A binder at this site on an SDR family oxidoreductase from Pseudomonadota faces a mixed chemical problem. It must cover nonpolar side chains on helices and strands, satisfy exposed backbone groups, and accommodate charged residues at the margins. The binder examined was a nanobody, numbered sequentially along its chain, as was the target. All structures and binding outcomes reported here were computed, and none was measured.

Target sequence: MPGAGIYAATKSALLAIMRTLAVECGPRGIRVNAVSPGVILTPMAASALPKDTVNALASRSLLQRNGVPDDISGTVAWLLSDDASYVTGQEIMVDGCFNIGGMRQ

Starting nanobody sequence: QVQLQESGGGLVQAGGSLRLSCAVSGSISSNSIFGWYRQAPGKQREFVASIFSSGGTSYRDSVKGRFTISRDNAKNTVYLQMNSLKPEDTAVYYCNAALVIGFIIFTGDRYWGQGTQVTVSS

A model of the two together, with the target as the first chain:
Amino acid sequence: MPGAGIYAATKSALLAIMRTLAVECGPRGIRVNAVSPGVILTPMAASALPKDTVNALASRSLLQRNGVPDDISGTVAWLLSDDASYVTGQEIMVDGCFNIGGMRQ
Amino acid sequence: QVQLQESGGGLVQAGGSLRLSCAVSGSISSNSIFGWYRQAPGKQREFVASIFSSGGTSYRDSVKGRFTISRDNAKNTVYLQMNSLKPEDTAVYYCNAALVIGFIIFTGDRYWGQGTQVTVSS
Repeated sequence: MPGAGIYAATKSALLAIMRTLAVECGPRGIRVNAVSPGVILTPMAASALPKDTVNALASRSLLQRNGVPDDISGTVAWLLSDDASYVTGQEIMVDGCFNIGGMRQ
Repeated sequence: QVQLQESGGGLVQAGGSLRLSCAVSGSISSNSIFGWYRQAPGKQREFVASIFSSGGTSYRDSVKGRFTISRDNAKNTVYLQMNSLKPEDTAVYYCNAALVIGFIIFTGDRYWGQGTQVTVSS
């Protein structure tokens, strides 16, 4: 995909910064994580796109559907909770495993 | 520095309603995520509701349809409207924030309020 190399390099730099912030903030009791969504469509955005485009995106995830904003909010709620108290310095992919599905199709 | 102060708790009969408020002070980004959590005695603190800067919301299944989270950016306040209260809703309710920069989320113990007690009698 055009521009994928620049996007990947930029994302890698931001994740490195995130890990550095996690190291620096940890002793102060601040957890630092990244949430990386996959294809997330609101119902309005999904209705605005060609049906073939929406279906092609959905088929590239292992869950065979596009994500919606509620798919992200549950992971974020968990990260904010005490149940994630030992989770820091992590990239949490919320993408229906889109990258692996896309590689096979 | 961010400070969060809950209010609006109290004693209410089952079936009743309460509105909790969380006043937010200090510098906080427009992209911050706010949430309500609750803790009953002897139990773990559990998720209740969250609201994103975009207005998107999420709820624990057991409160969906009964509770509504909202925010008033002009007043820098987050609300939890609790309707059709049940005795199992009895808990200390905490609000919290996550600071968001891009896709990076900062959270921790300092981003919690002091809590407000909600007691629902049968």

In the starting model, CDR3 residues Phe103, Ile105 and Thr107 formed backbone hydrogen bonds with target Val35, Asn33 and Arg31, respectively, like an added β-strand. CDR1, CDR2 and the framework covered the helix bearing target Ser73, Val76, Ala77 and Leu80, and framework Arg45 formed a salt bridge with target Asp82. Every replacement was made in the nanobody, on the baseline, meaning the best design up to that point.

## Variant 1

The Ser58→Arg form of the binder was predicted to grip the target less tightly. In CDR2, Ser58 had donated or accepted a hydrogen bond with target Ser73, whereas arginine only rested against Ser73 and Gly74. In this setting, the extra surface apparently did not repay the lost bond.

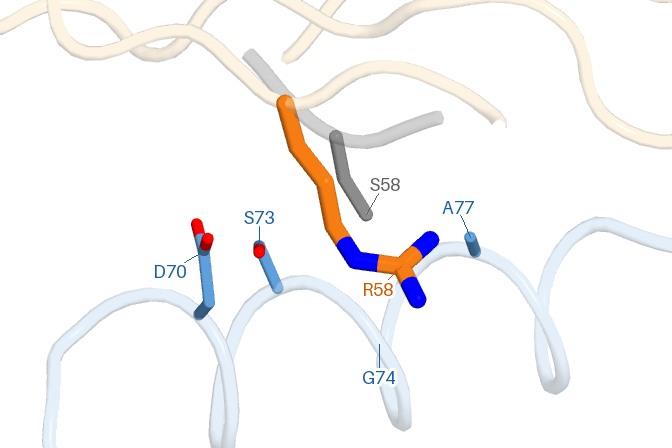
Ser58→Arg near target Asp70, Ser73, Gly74 and Ala77, with the old side chain gray, the new one orange and target residues blue. Dashes in these pictures mark polar contacts in a single prediction; the text follows the consensus of the predictions, so the two can differ.

## Variant 2

Ser54→Asn + Phe106→Leu + Thr107→Asn was expected to weaken binding greatly, and no reliable pose emerged. Ser54 in CDR2 had made no persistent contact, but Phe106 had covered target Leu21, Ile30 and Val32, and Thr107 had paired with Arg31. The CDR3 changes were the likelier cause, though neither was isolated.

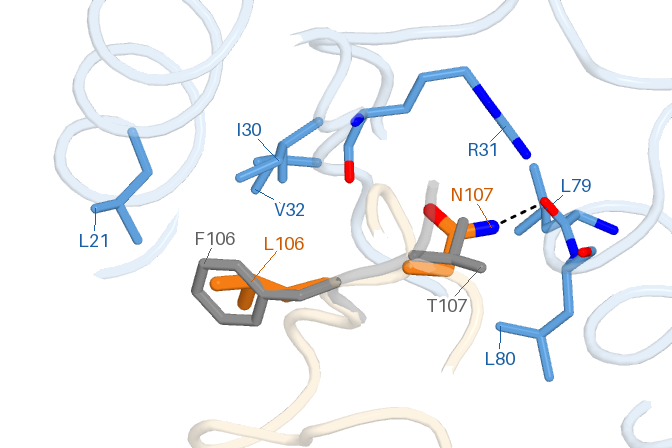
Phe106→Leu + Thr107→Asn near target Leu21, Ile30, Arg31 and Val32.

## Variant 3

Thr107→Tyr weakened predicted binding. Tyrosine kept the backbone pairing and packing with target Arg31, added hydrogen bonds to Arg31, Asn33 and the Leu79 backbone, and lay against Leu79 and Leu80. These richer contacts did not explain the decline.

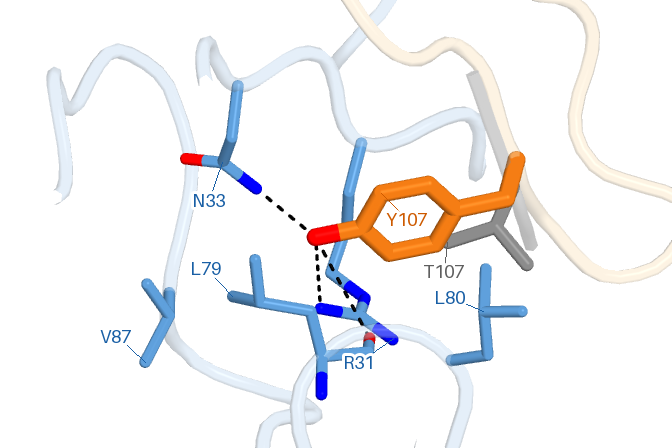
Thr107→Tyr near target Arg31, Asn33, Leu79 and Leu80.

## Variant 4

With Phe106→Trp, computed affinity fell far below the baseline, and the binder could not be placed with confidence. The larger indole may not have fitted the nonpolar patch of target Leu21, Ile30 and Val32 that phenylalanine had occupied.

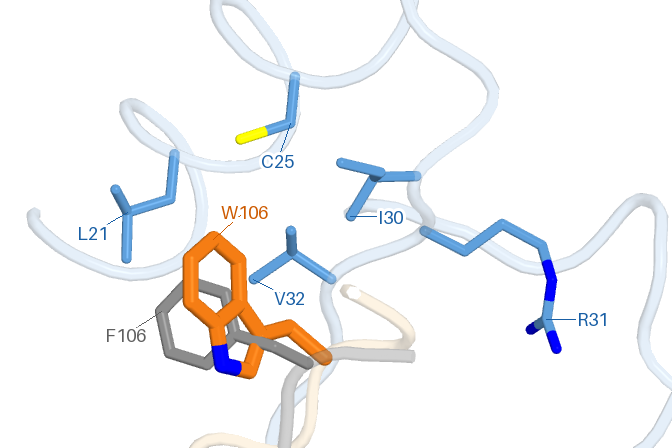
Phe106→Trp near target Leu21, Cys25, Ile30 and Val32.

## Variant 5

According to the prediction, Phe106→Leu + Thr107→Asn + Asp109→Gln bound much worse than the baseline, with no dependable pose. Asp109 in CDR3 had only grazed target Gly29. The pair shared with variant 2 again suggested a disturbance along target Ile30, Arg31 and Val32.

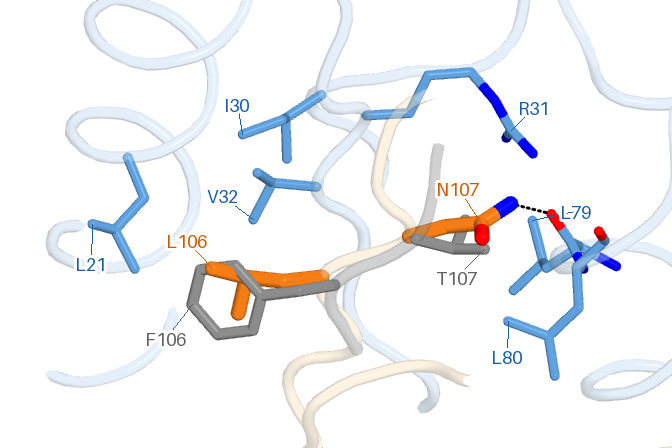
Phe106→Leu + Thr107→Asn near target Ile30, Arg31, Val32 and Leu79.

## Variant 6

The Ala98→Gly + Phe106→Asp + Gly108→Asp form was modelled as gripping far less tightly, and its position was unresolved. In CDR3, Ala98 had contacted target Leu80, and Gly108 had skirted Gly29. A carboxylate facing the nonpolar patch at position 106 would be costly to desolvate, but the lost methyl group or altered loop flexibility could also have contributed.

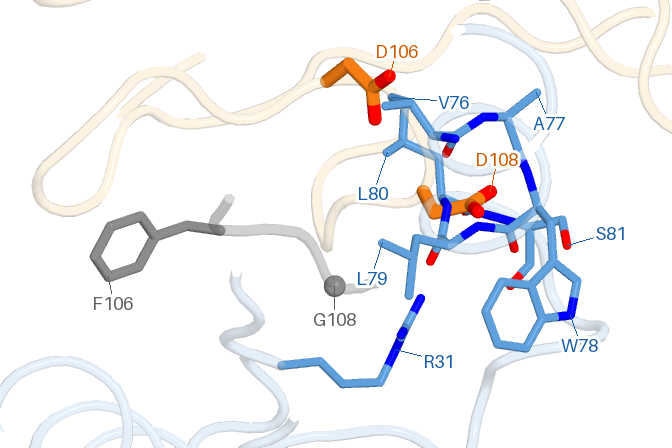
Phe106→Asp + Gly108→Asp, superimposed on the earlier pose, near target Arg31, Val76, Leu79 and Leu80.

## Variant 7

Thr57→Arg was expected to weaken binding sharply and gave no trustworthy pose. Thr57 in CDR2 had scarcely reached target Asp70, so its contacts did not account for the result. The nearby acid was evidently not enough to make arginine suitable.

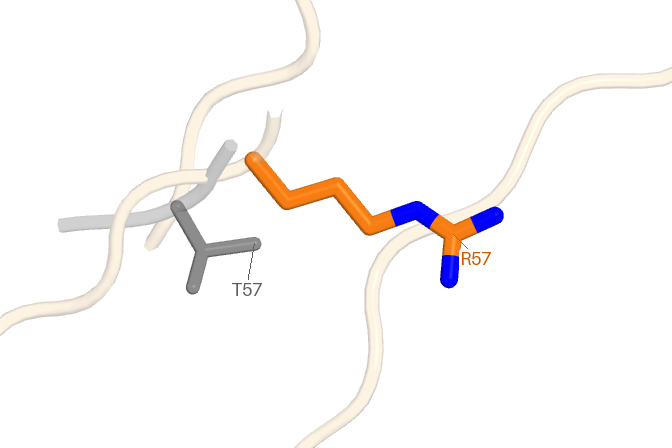
Thr57→Arg, with no target residue close enough to be drawn.

## Variant 8

Asn96→Trp reduced predicted binding and left the pose uncertain. Asn96, at the base of CDR3, had only brushed target Leu80. A broad, rigid ring may have been difficult to accommodate there.

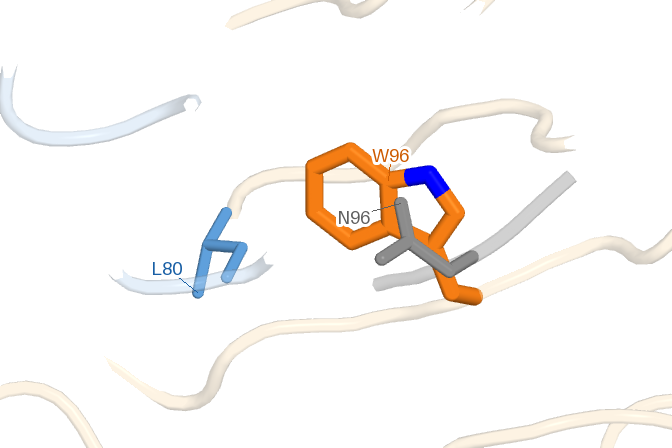
Asn96→Trp beside target Leu80.

## Variant 9

For Phe103→His + Ile105→Gln + Gly108→Asn, computed affinity was greatly lowered, and no convincing complex formed. Phe103 had lain against target Leu14, Leu15, Ala34 and Val35, and Ile105 against Val35 and Val76. Polar side chains probably suited this surface poorly, although their effects could not be separated from the loss of the flexible glycine.

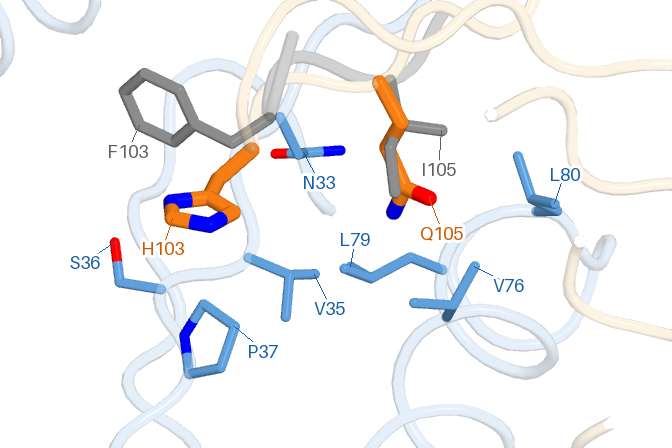
Phe103→His + Ile105→Gln near target Asn33, Val35, Pro37 and Val76.

## Variant 10

The prediction had Thr107→Asp binding much worse than the baseline, without a settled pose. Threonine had packed against target Arg31 while pairing with its backbone. Aspartate offered a complementary charge, but, like tyrosine, lacked the β-branching that favors an extended strand, which may have mattered more.

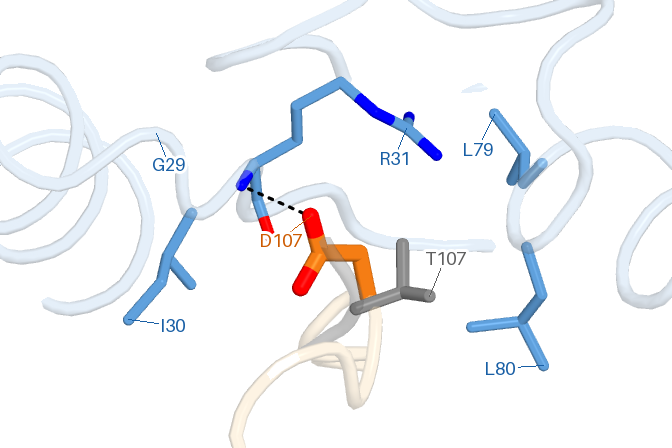
Thr107→Asp near target Gly29, Ile30, Arg31 and Leu80.

## Variant 11

The Arg110→Gln form was predicted to hold the target less tightly, and its placement was doubtful. Arg110 in CDR3 had rested on target Ile30. Glutamine may have lacked the reach or charge needed at this margin.

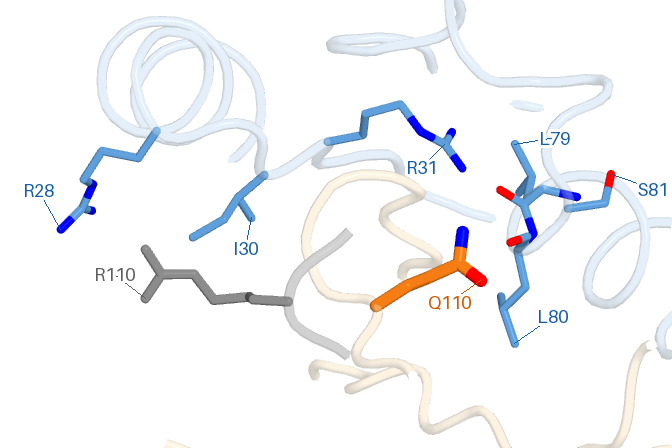
Arg110→Gln, superimposed on the earlier pose, near target Arg28, Ile30 and Arg31.

## Variant 12

Asn96→Leu + Phe103→Arg + Asp109→Tyr was expected to weaken binding and yielded no secure pose. Positions 96 and 109 had made only marginal contacts, whereas arginine at 103 introduced charge where phenylalanine had met target Leu14 and Leu15. That mismatch was plausible but was not tested alone.

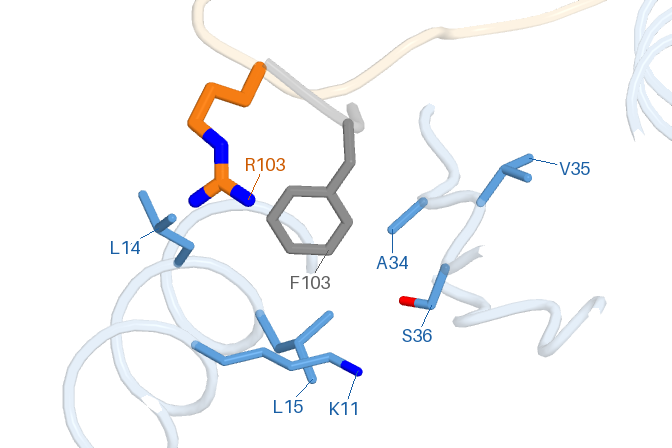
Phe103→Arg, superimposed on the earlier pose, near target Lys11, Leu14, Leu15 and Val35.

## Variant 13

Asn96→Arg greatly improved predicted binding and became the baseline. Where asparagine had hardly met target Leu80, arginine packed against it and hydrogen-bonded to its backbone. A long, flexible donor could presumably reach a carbonyl that asparagine, tryptophan and leucine could not, outweighing the nearby like charge of target Arg31.

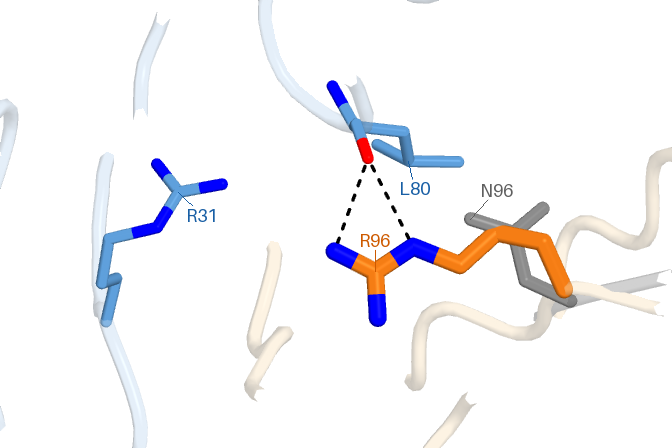
Asn96→Arg beside target Arg31 and Leu80.

## Variant 14

With Arg110→Tyr, computed affinity dropped far below the new baseline. There, Arg110 had hydrogen-bonded to the backbone of target Arg28, whereas tyrosine only lay on Ile30. Binder Phe52 also lost contact with target Val76, and Ser58 lost its bond to Ser73. As with glutamine, removing arginine seemed to unsettle the wider interface.

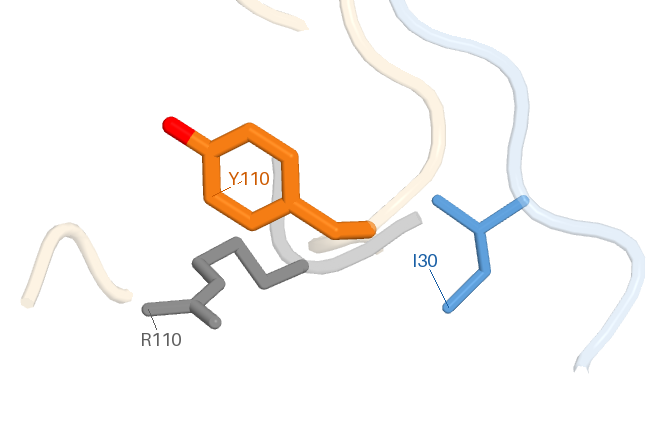
Arg110→Tyr beside target Ile30, with the old binder superimposed on the new pose.

## Variant 15

According to the prediction, Arg96→Asn + Ile104→Leu + Phe106→Leu bound far worse than the baseline. Position 96 lost its hold on target Leu80, and the pose shifted. Residue 104 moved from target Met18 to Leu14, Leu15 and Ser36, residue 106 moved to Met18 and Ala34, and binder Phe103 met target Lys11.

Binder Tyr37, Arg45 and Ser58 lost their polar links to target Ala77, Asp82 and Ser73. Reverting Arg96 probably contributed, but the leucines may also have displaced the loop.

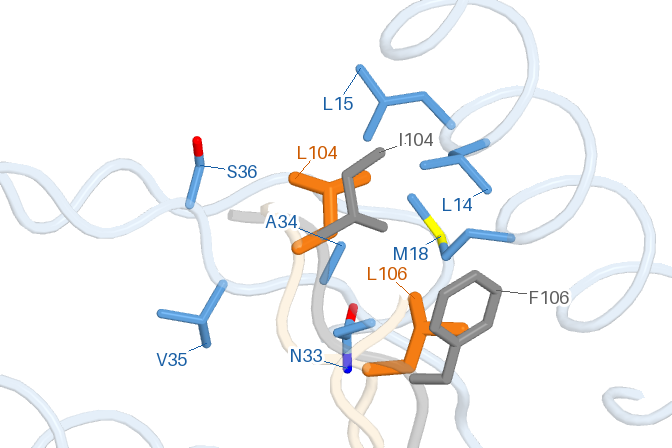
Ile104→Leu + Phe106→Leu near target Leu14, Leu15, Met18 and Ala34, with the old binder superimposed on the new pose.

## Variant 16

The Ile105→Asp form was modelled as gripping much less tightly, with no credible pose. Isoleucine had paired with the backbone of target Asn33 and packed on Val35. Aspartate likely both disfavored the strand and brought charge against a nonpolar surface, consistent with the glutamine-containing variant 9.

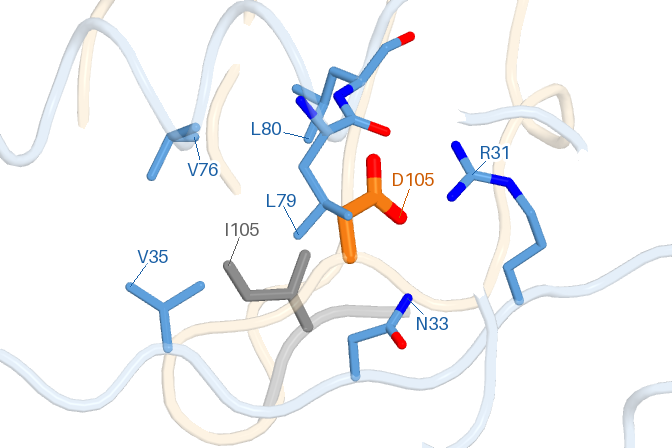
Ile105→Asp, superimposed on the earlier pose, near target Asn33, Val35, Val76 and Leu79.

## Variant 17

Phe106→Met was expected to improve binding and was carried forward. Methionine retained target Ile30 and Val32 but no longer touched Leu21. Binder Ile105 gained contact with target Val76 and Leu79, while Phe103 lost Leu15. An unbranched, flexible, nonpolar chain may have let the strand settle better than aromatic rings or leucine did.

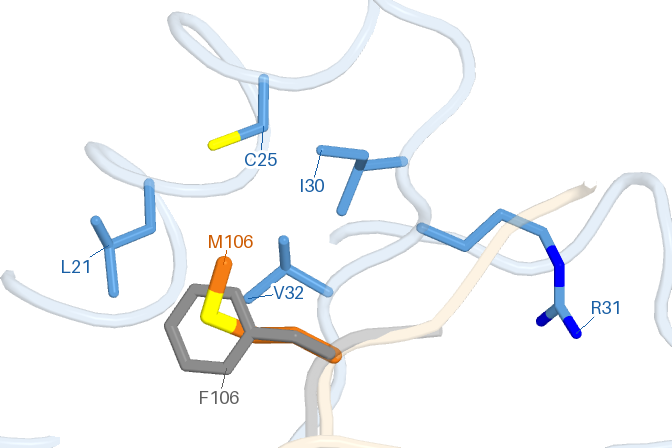
Phe106→Met near target Leu21, Cys25, Ile30 and Val32.

## Variant 18

Asp109→Gly weakened predicted binding severely. Aspartate had only grazed target Gly29, and glycine merely skimmed Gly29 and Ile30. Binder Thr107 gained a hydrogen bond to target Arg31 and contact with Leu80, but Ile105 lost Val76 and Leu79, and Arg110 lost Ile30. Aspartate may therefore have served mainly to maintain the loop's shape.

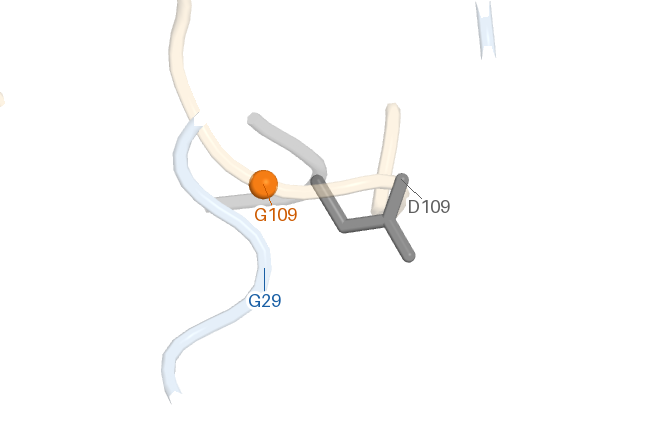
Asp109→Gly beside target Gly29.

## Variant 19

With Ser58→Arg + Phe103→Thr + Tyr111→Phe, computed affinity rose above the baseline, and the set was retained. Unlike in variant 1, Arg58 kept the hydrogen bond to target Ser73 and added one to the Asp70 backbone, while packing on Ser73 and Gly74.

Thr103 gave up phenylalanine's contact with target Pro37 but preserved the backbone pairing with Val35. Phe111 in CDR3 lay on target Ile30, as tyrosine had, and binder Ile105 lost contact with Val76. No single replacement could be credited.

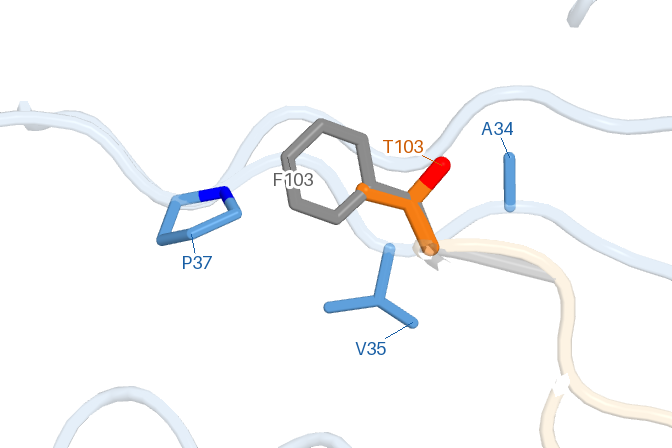
Phe103→Thr near target Ala34, Val35 and Pro37.

## Resulting design

The best design overall was variant 19, carrying Ser58→Arg + Asn96→Arg + Phe103→Thr + Phe106→Met + Tyr111→Phe. It was predicted to bind far better than the starting nanobody, with a confidently modelled interface.

Final nanobody sequence: QVQLQESGGGLVQAGGSLRLSCAVSGSISSNSIFGWYRQAPGKQREFVASIFSSGGTRYRDSVKGRFTISRDNAKNTVYLQMNSLKPEDTAVYYCRAALVIGTIIMTGDRFWGQGTQVTVSS

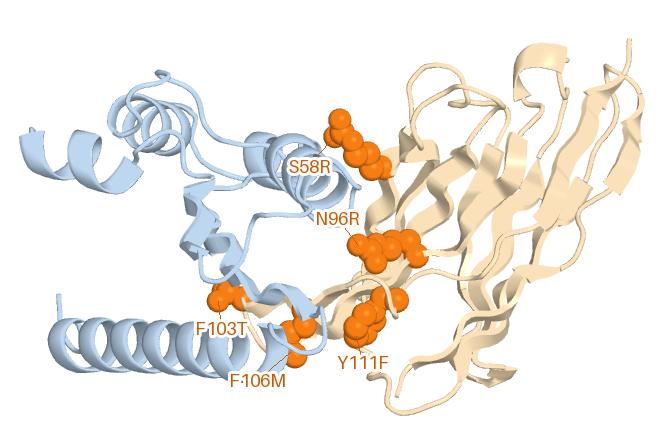
The final complex, with the target pale blue, the binder pale orange and side chains differing from the start as orange spheres.

The predictions favored a CDR3 strand paired with target Arg31, Asn33 and Val35. Threonine was acceptable at binder position 103 and preferred at 107, both consistent with a strand-forming role. Nonpolar residues suited the positions between, with Ile104 on target Met18, Ile105 on Val35 and Leu79, and flexible Met106 on Ile30 and Val32.

On the helix, the predictions favored Arg96 reaching the backbone of target Leu80, the largest isolated gain, and a residue at 58 that kept a hydrogen bond to Ser73. Binder Ile33, Tyr37, Phe47, Phe52 and Ala98 supplied packing, and Arg45 the salt bridge to target Asp82, though none was varied alone.

The predictions disfavored aspartate at 105 or 107, tryptophan at 96 or 106, and tyrosine at 107 despite its added contacts. They also favored retaining Thr57, Asp109 and Arg110, whose limited contact with the target did not make them safe to replace.